The target is a DUF1842 domain-containing protein from Caulobacter.

Target sequence: MADDVEVCGEAAVAVQLVVGRLGMPGAPILRLELQIDGAGVNGVAEINQAVIGGRHRFEVSGEVGQAEQGRQIALSGQFTPAGQPPADFTAVLSVDDDWSGTGRFDYLQTHVQNVPVKAEG

Starting minibinder sequence: SDEDEVDLFLSNIDNVAAQGSISEENLDEFIDYFRKSKALRKNKKRVKKRLKKYPAFADFLAAISQ

Computed backbone of the complex, before any changes:
């Protein structure tokens, strides 16, 4: 008899990440609730900056790649600020097996680079 | 590193200025952070030069120009 083939479902990995320099004034903080299934990722992003109109929550999607010492996560999404046309969001995160690392993200005229990434929870 | 902290702080100033409004409370947070940060105080010249670009930060610039 040939081998029994059991389909072992690949469990989606759920992770909550915080991206940004916490405690620094004016820092935009990106919080991510991601589900990673194979090379694909989907989730929700929330950006909070202590300025008027600095809170945005929207869906994101993207891909996960393997890097020498962990994962690279590339995300994109779109949100509509109050009274403005839709705007693009992009992010690239480089994290180790503990979901710690560095990242960058861009939205509107805001460009955030070289900030910490860590798991929340 | 000290250089990374200064770079991020200046980037935050640029980003907040691009949004066009800053509350007095937020401005005080910038001033307080500057006063507590050795890295920023060591780089006071760079900070002052950046603040001169933005009228919204005039009170911050005045506070640290003593």
């Amino acid at each position: 008899m040939a081998d029994d083939v059991e389909v072992c479902g690949e469990a989606a990995v759920a992770v909550q990440l915080v991206v940004g320099r916490l405690g620094m004034p004016g820092a935009p903080i990106l919080r991510l609730e991601l589900q990673i299934d194979g090379a694909g990722v989907n989730g929700v992003a929330e950006i909070n900056q202590a300025v008027i109109g600095g809170r945005h929550r929207f869906e994101v999607s993207g891909e996960v790649g393997q890097a020498e010492q962990g994962r690279q996560i590339a995300l994109s999404g779109q949100f509509t600020p109050a009274g403005q046309p839709p705007a693009d969001f992009t992010a690239v995160l480089s994290v180790d097996d503990d979901w710690s690392g560095t990242g960058r993200f861009d939205y509107l005229q805001t460009h955030v680079q070289n900030v910490p990434v860590k798991a929340e929870g | 590193s000290d250089e990374d902290e200064v770079d991020l702080f200046l980037s935050n100033i640029d980003n907040v200025a691009a949004q066009g409004s800053i509350s007095e409370e937020n401005l005080d947070e910038f001033i307080d952070y500057f006063r507590k940060s050795k890295a920023l105080r060591k780089n006071k010249k760079r900070v002052k030069k950046r603040l001169k670009k933005y009228p919204a930060f005039a009170d911050f610039l005045a506070a640290i120009s003593q």

All structures and binding outcomes here are computed predictions, and none has been measured.

## Trial 1

Problem: Binder N12, in helix 1, hydrogen-bonds to the backbone of target P25 and rests against G26 and A27. Binder loop residue S21 grazes target V51 and I52. Could N12M with S21I cost the binder some predicted grip?

Solution: Yes, the modelled grip loosens, and no reliable pose emerges. Methionine's side chain cannot supply that hydrogen bond, a plausible cause, though S21I may contribute.

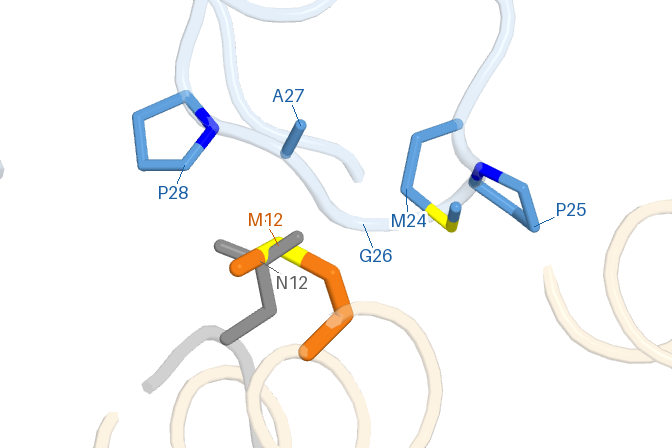
N12M beside target M24 to P28, with the old side chain gray, the new one orange and target residues blue. The close-ups each come from a single predicted structure, whose polar contacts are dashed; the description keeps to bonds found in a majority of the models.

## Trial 2

Problem: Binder A18, in helix 1, brushes target Q109, while binder N26, in helix 2, hydrogen-bonds to the target's A50 backbone. Will the target be bound less tightly in the model after A18Y and N26Y?

Solution: Yes, looser binding is predicted. Y18 finds no lasting contact, and Y26 lies against A50 without the hydrogen bond, perhaps a poor exchange.

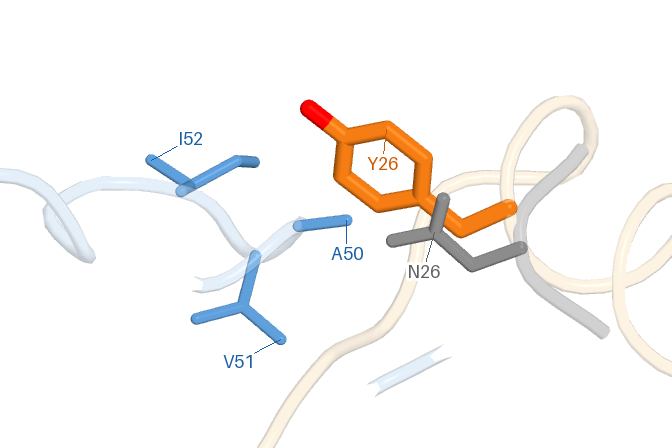
N26Y beside target A50, V51 and I52.

## Trial 3

Problem: Binder E5, in helix 1, skims target R21 and M24; binder Y33, in helix 2, covers target M24 and P25. Would one expect poorer binding with E5D and Y33A?

Solution: Yes, far weaker binding is predicted, with no dependable pose. Removing the ring from a nonpolar patch is the likelier cause, although neither substitution is isolated.

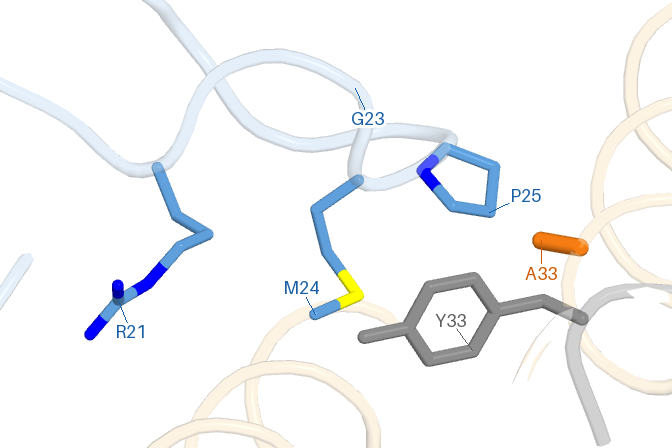
Y33A beside target R21, G23, M24 and P25.

## Trial 4

Problem: Binder V16, in helix 1, sits against target G26 and V51. Is V16W predicted to bind more strongly or more weakly than the best design so far?

Solution: More weakly, in the model. Tryptophan touches the same residues, but binder N12 loses its packing on G26, suggesting that the large ring crowds the site.

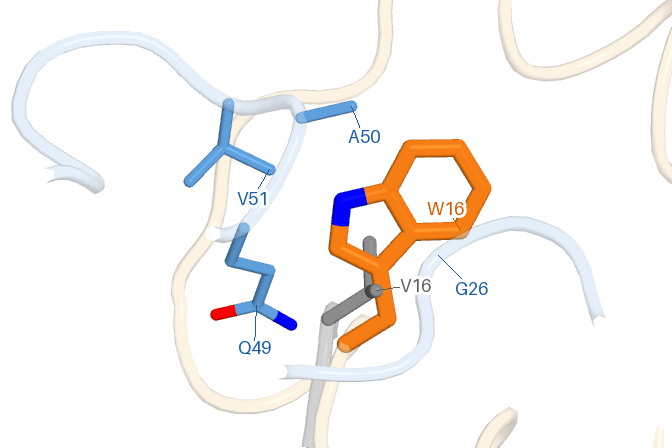
V16W among target G26, Q49, A50 and V51.

## Trial 5

Problem: Binder F30, in helix 2, lies against target P25 and G26, and binder A18 just reaches target Q109. Could A18G with F30E loosen the predicted grip?

Solution: Yes, greatly, and the model cannot place the binder reliably. Charged glutamate probably suits the proline ring poorly, and glycine may destabilize helix 1.

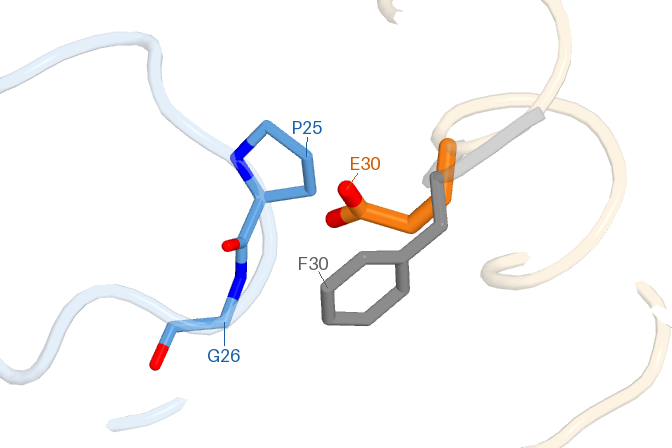
F30E, overlaid on the earlier pose, beside target P25 and G26.

## Trial 6

Problem: In the binder's first helix, N15 touches target T110 and Q19 touches target V51. Will predicted binding be less tight after N15S and Q19K?

Solution: No, tighter binding is predicted, and both substitutions are carried forward. S15 hydrogen-bonds to target Q49, while K19 hydrogen-bonds to Q49 and T110 and still touches V51. Small serine may make room for lysine, whose long stem can pack while its tip reaches polar partners. Their separate shares are unknown.

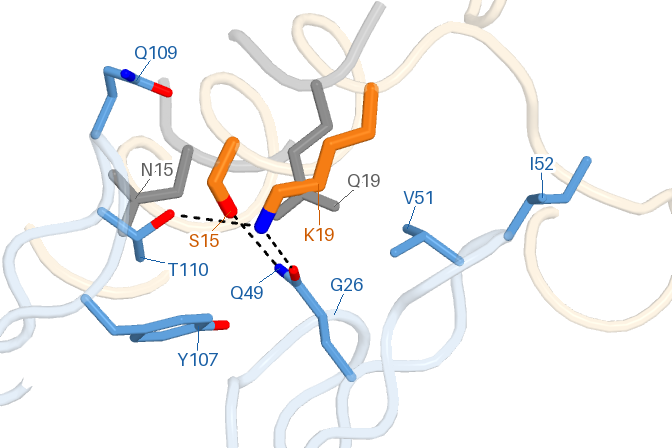
N15S and Q19K among target residues including Q49, V51, Y107 and T110.

## Trial 7

Problem: Binder F9, in helix 1, now leans on target M24, and binder F30 on target P25 and G26. Would one expect F9N with F30L to bind less well than the best design so far?

Solution: Yes, much weaker binding is expected, and the pose is uncertain. Losing aromatic surface against this target loop may be responsible, at either position or both.

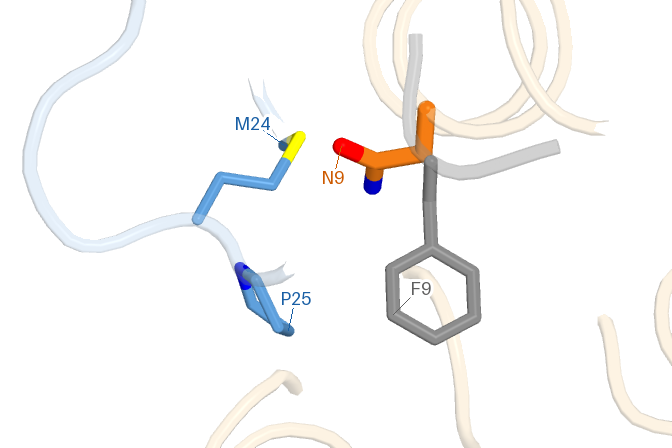
F9N, overlaid on the earlier pose, beside target M24 and P25.

## Trial 8

Problem: Binder N26 hydrogen-bonds to the backbone of target A50. Does N26D make a stronger or weaker predicted binder?

Solution: A stronger one, by prediction, so D26 is kept. It merely rests against A50, but binder S15 gains a hydrogen bond to target T110, binder V16 reaches target Q49, and binder K19 reaches target Y107. Meanwhile, binder E5, L8 and F9 lose interactions with target R21, V115 and M24, respectively. The benefit therefore seems indirect, arising from better seating of helix 1's far end.

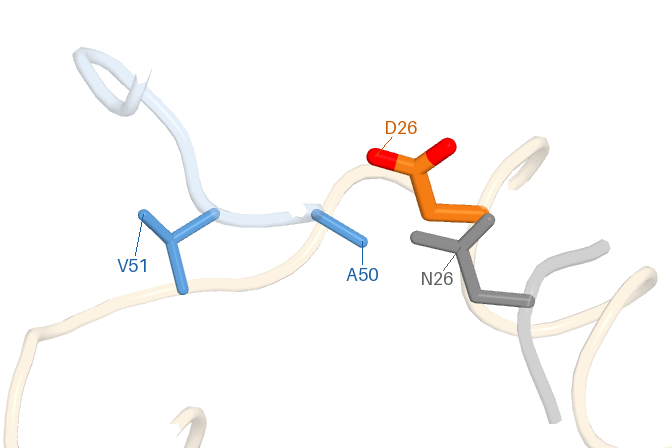
N26D beside target A50 and V51.

## Trial 9

Problem: Binder D2, at the start of helix 1, has no persistent target contact. Could D2E cost any modelled grip?

Solution: Yes, the predicted grip loosens sharply. E2 finds no steady partner either, yet the pose shifts and binder S15 loses its hydrogen bonds to target Q49 and T110. Local contacts do not explain this.

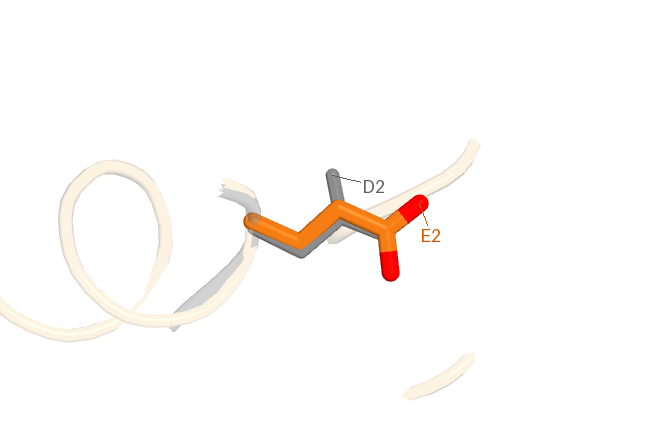
D2E, with the old binder overlaid on the new pose and no target residue near enough to draw.

## Trial 10

Problem: Binder S11, in helix 1, lacks a steady partner, while binder S21 nestles against target I52, their backbones hydrogen-bonded. Will the target be held less tightly in the model after S11K and S21E?

Solution: Yes, the predicted hold is far weaker. With no trustworthy pose, this trial alone cannot tell which substitution is responsible.

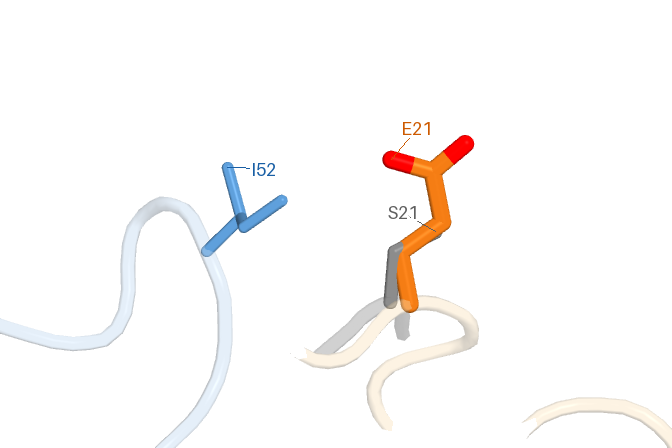
S21E, overlaid on the earlier pose, beside target I52.

## Trial 11

Problem: Binder F9 now only grazes target M24 and P25, and binder E29, in helix 2, skims P25. Would one expect poorer binding from F9L with E29D?

Solution: Yes, far poorer binding is predicted. L9 settles onto M24 and P25 and D29 stays marginal, but binder S15 loses its bond to target T110, and binder V16 leaves target G26 and Q49. Closer packing early in helix 1 may unseat its other end.

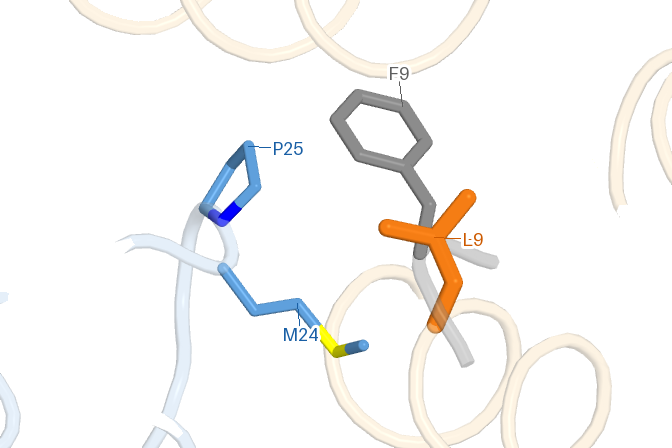
F9L beside target M24 and P25.

## Trial 12

Problem: Binder S11 makes no lasting target contact. Is S11K alone predicted to be stronger or weaker than the best design so far?

Solution: Much weaker, in the model. K11 brushes target H111, the pose shifts, and binder S15 loses its hydrogen bonds to target Q49 and T110. S11K could thus suffice to explain trial 10.

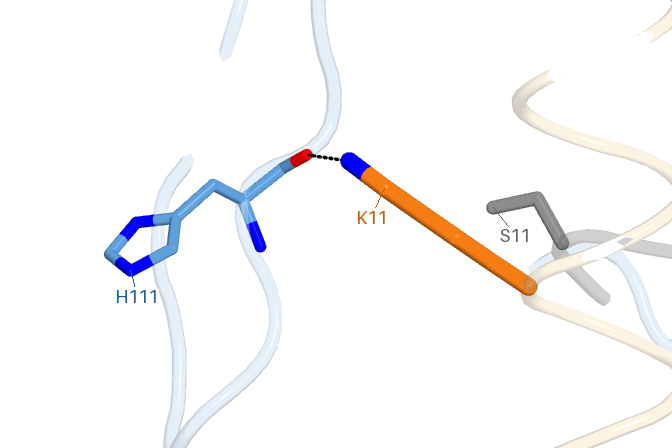
S11K beside target H111.

## Trial 13

Problem: Binder loop residue I22 lightly touches target A50 and I52, as binder E29 does target P25. Could I22S with E29Y weaken the predicted grip?

Solution: Yes, the modelled grip slackens greatly. S22 has no steady contact, while Y29 hydrogen-bonds to the target's G23 backbone and meets G23, P25 and V51. However, the pose moves and binder S15 loses its hydrogen bonds, which may outweigh those gains.

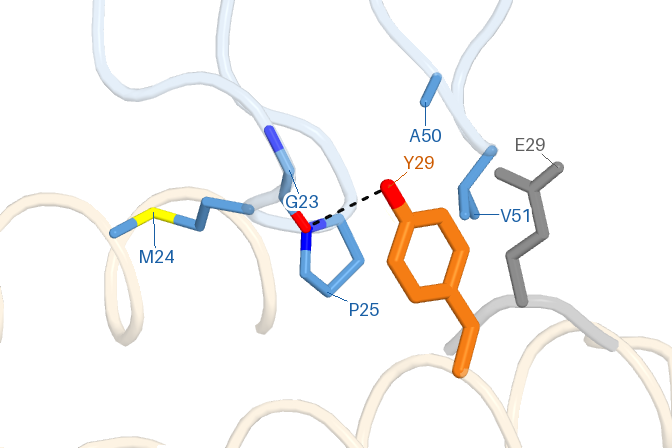
E29Y among target residues including G23, P25 and V51.

## Trial 14

Problem: Binder L8, in helix 1, rests on target R21 and M24; binder S15 hydrogen-bonds to target Q49 and T110. Will modelled binding be less tight after L8E and S15N?

Solution: Yes, far looser binding is predicted. E8 keeps its packing and adds a salt bridge to R21, but N15 only grazes target I52, and binder V16 and K19 lose some contacts. The new charge pair apparently cannot compensate.

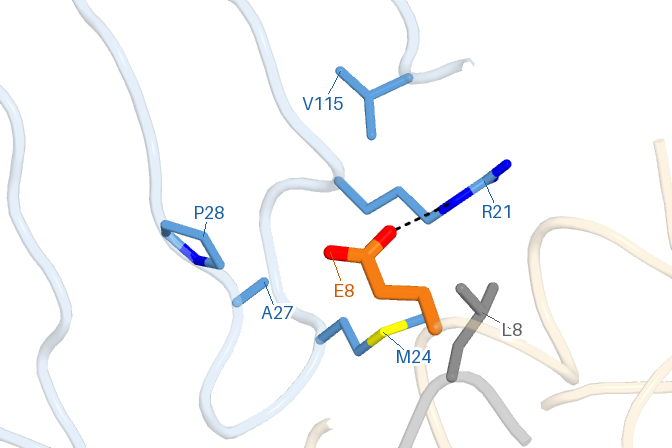
L8E among target residues including R21, M24 and V115.

## Trial 15

Problem: Binder F30 covers target P25 and G26. Would one expect F30D to bind less well than the best design so far?

Solution: Yes, much weaker binding is expected, without a credible pose. This single substitution suggests that the patch needs a broad nonpolar face, which a short, charged aspartate cannot offer.

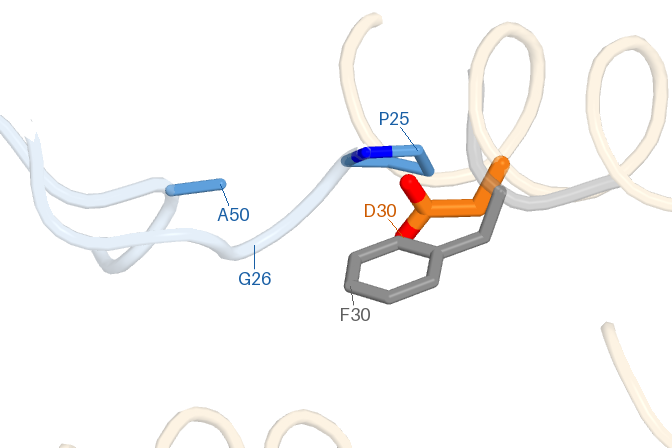
F30D, overlaid on the earlier pose, near target P25, G26 and A50.

## Trial 16

Problem: Binder K19 lies among target Q49, V51, Y107 and L108 and hydrogen-bonds to T110; binder Y33 covers target M24 and P25. Is K19M with Y33S a stronger or weaker predicted binder?

Solution: Far weaker, by prediction, and its placement is uncertain. Methionine lacks lysine's hydrogen-bonding tip and serine lacks tyrosine's ring, so either loss could matter.

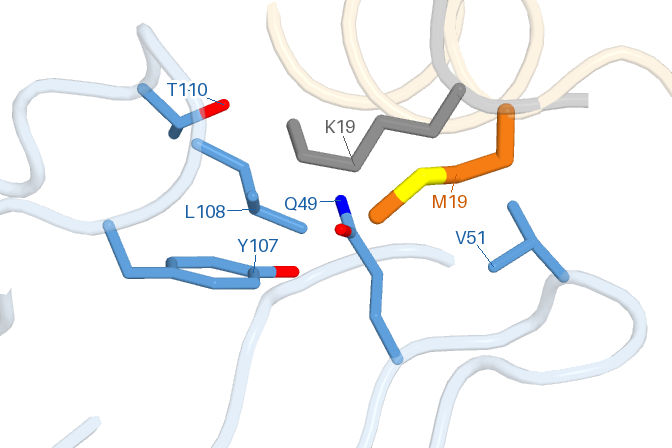
K19M, overlaid on the earlier pose, among target Q49, V51, Y107, L108 and T110.

## Trial 17

Problem: Binder N12 bonds to the target's P25 backbone and touches G26 and A27; binder I22 skims target A50 and I52. Could N12I with I22W cost some predicted grip?

Solution: Yes, the computed loss is large. I12 meets target M24, G26 and A27 without the hydrogen bond, W22 finds no stable contact, and the pose shifts. As in trial 1, a polar anchor may be missing, though again it is not tested alone.

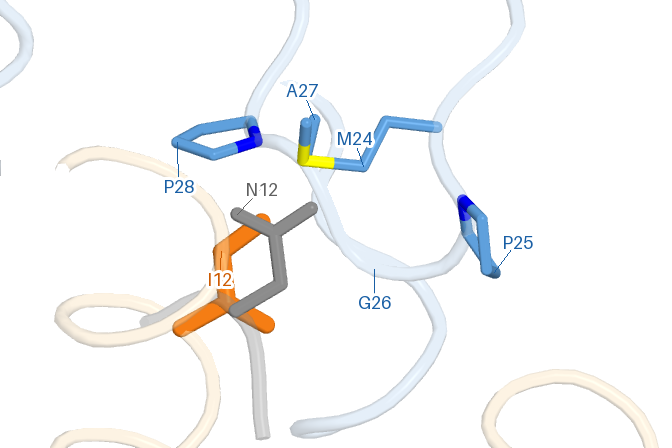
N12I beside target M24 to P28.

## Trial 18

Problem: Binder D26 touches target A50, and binder Y33 touches target M24 and P25. Will the target be bound less tightly in the model after D26F and Y33Q?

Solution: Yes, much looser binding is predicted, with no convincing pose. Bulk at position 26 and loss of the ring at 33 are both plausible causes.

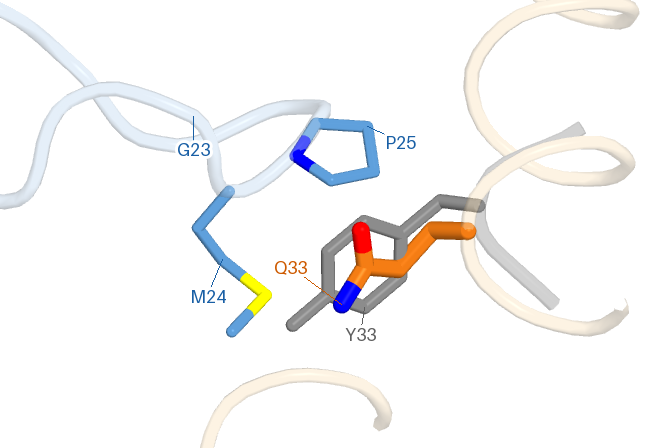
Y33Q beside target G23, M24 and P25.

## Trial 19

Problem: Binder S21 packs against target I52 and shares a backbone hydrogen bond with it; binder loop residue A56 has no steady target contact. Would one expect poorer binding from S21E with A56Q?

Solution: No, better binding is predicted, and both substitutions are kept. E21 retains the backbone bond but not the packing, and Q56 gains no lasting partner. These contacts leave the improvement unexplained.

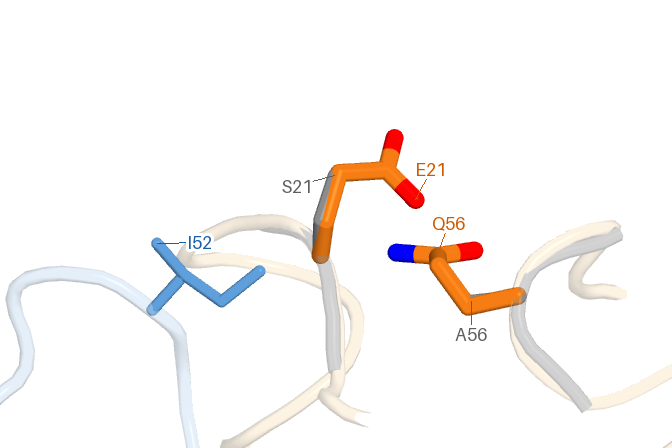
S21E and A56Q, with target I52.

## What this target wants

The best design overall carries N15S, Q19K, S21E, N26D and A56Q. Its interface is confidently modelled, and it is predicted to bind far better than the start.

Final sequence: SDEDEVDLFLSNIDSVAAKGEISEEDLDEFIDYFRKSKALRKNKKRVKKRLKKYPQFADFLAAISQ

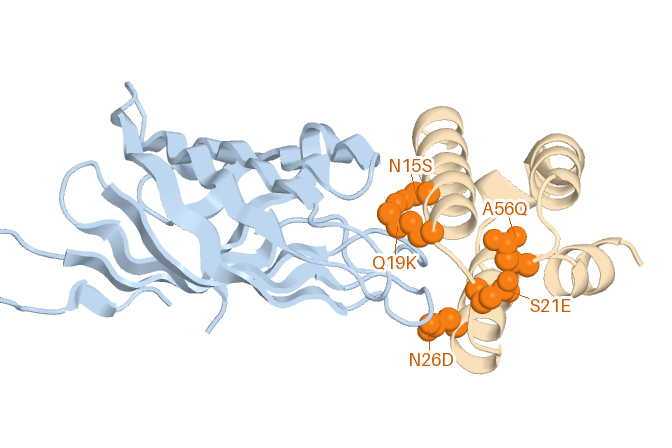
The final complex, with the target pale blue, the binder pale orange and side chains that differ from the start as orange spheres.

Against the target loop from R21 to A27, the predictions favor nonpolar packing from binder L8, aromatic rings at F30 and Y33, and an amide at N12 to bond with the target's P25 backbone. Of these, only F30 is tested alone.

Around target Q49, V51 and T110, they favor a small hydroxyl at binder position 15, a compact nonpolar residue at 16 and lysine at 19. Aspartate is preferred at binder position 26, beside target A50, while position 21 holds target I52 through its backbone and accommodates glutamate.

The predictions argue against an acid at binder position 30, tryptophan at 16, lysine at 11 and even glutamate at 2. They also disfavor new contacts that come at the expense of the hydrogen bonds from binder S15 to target Q49 and T110.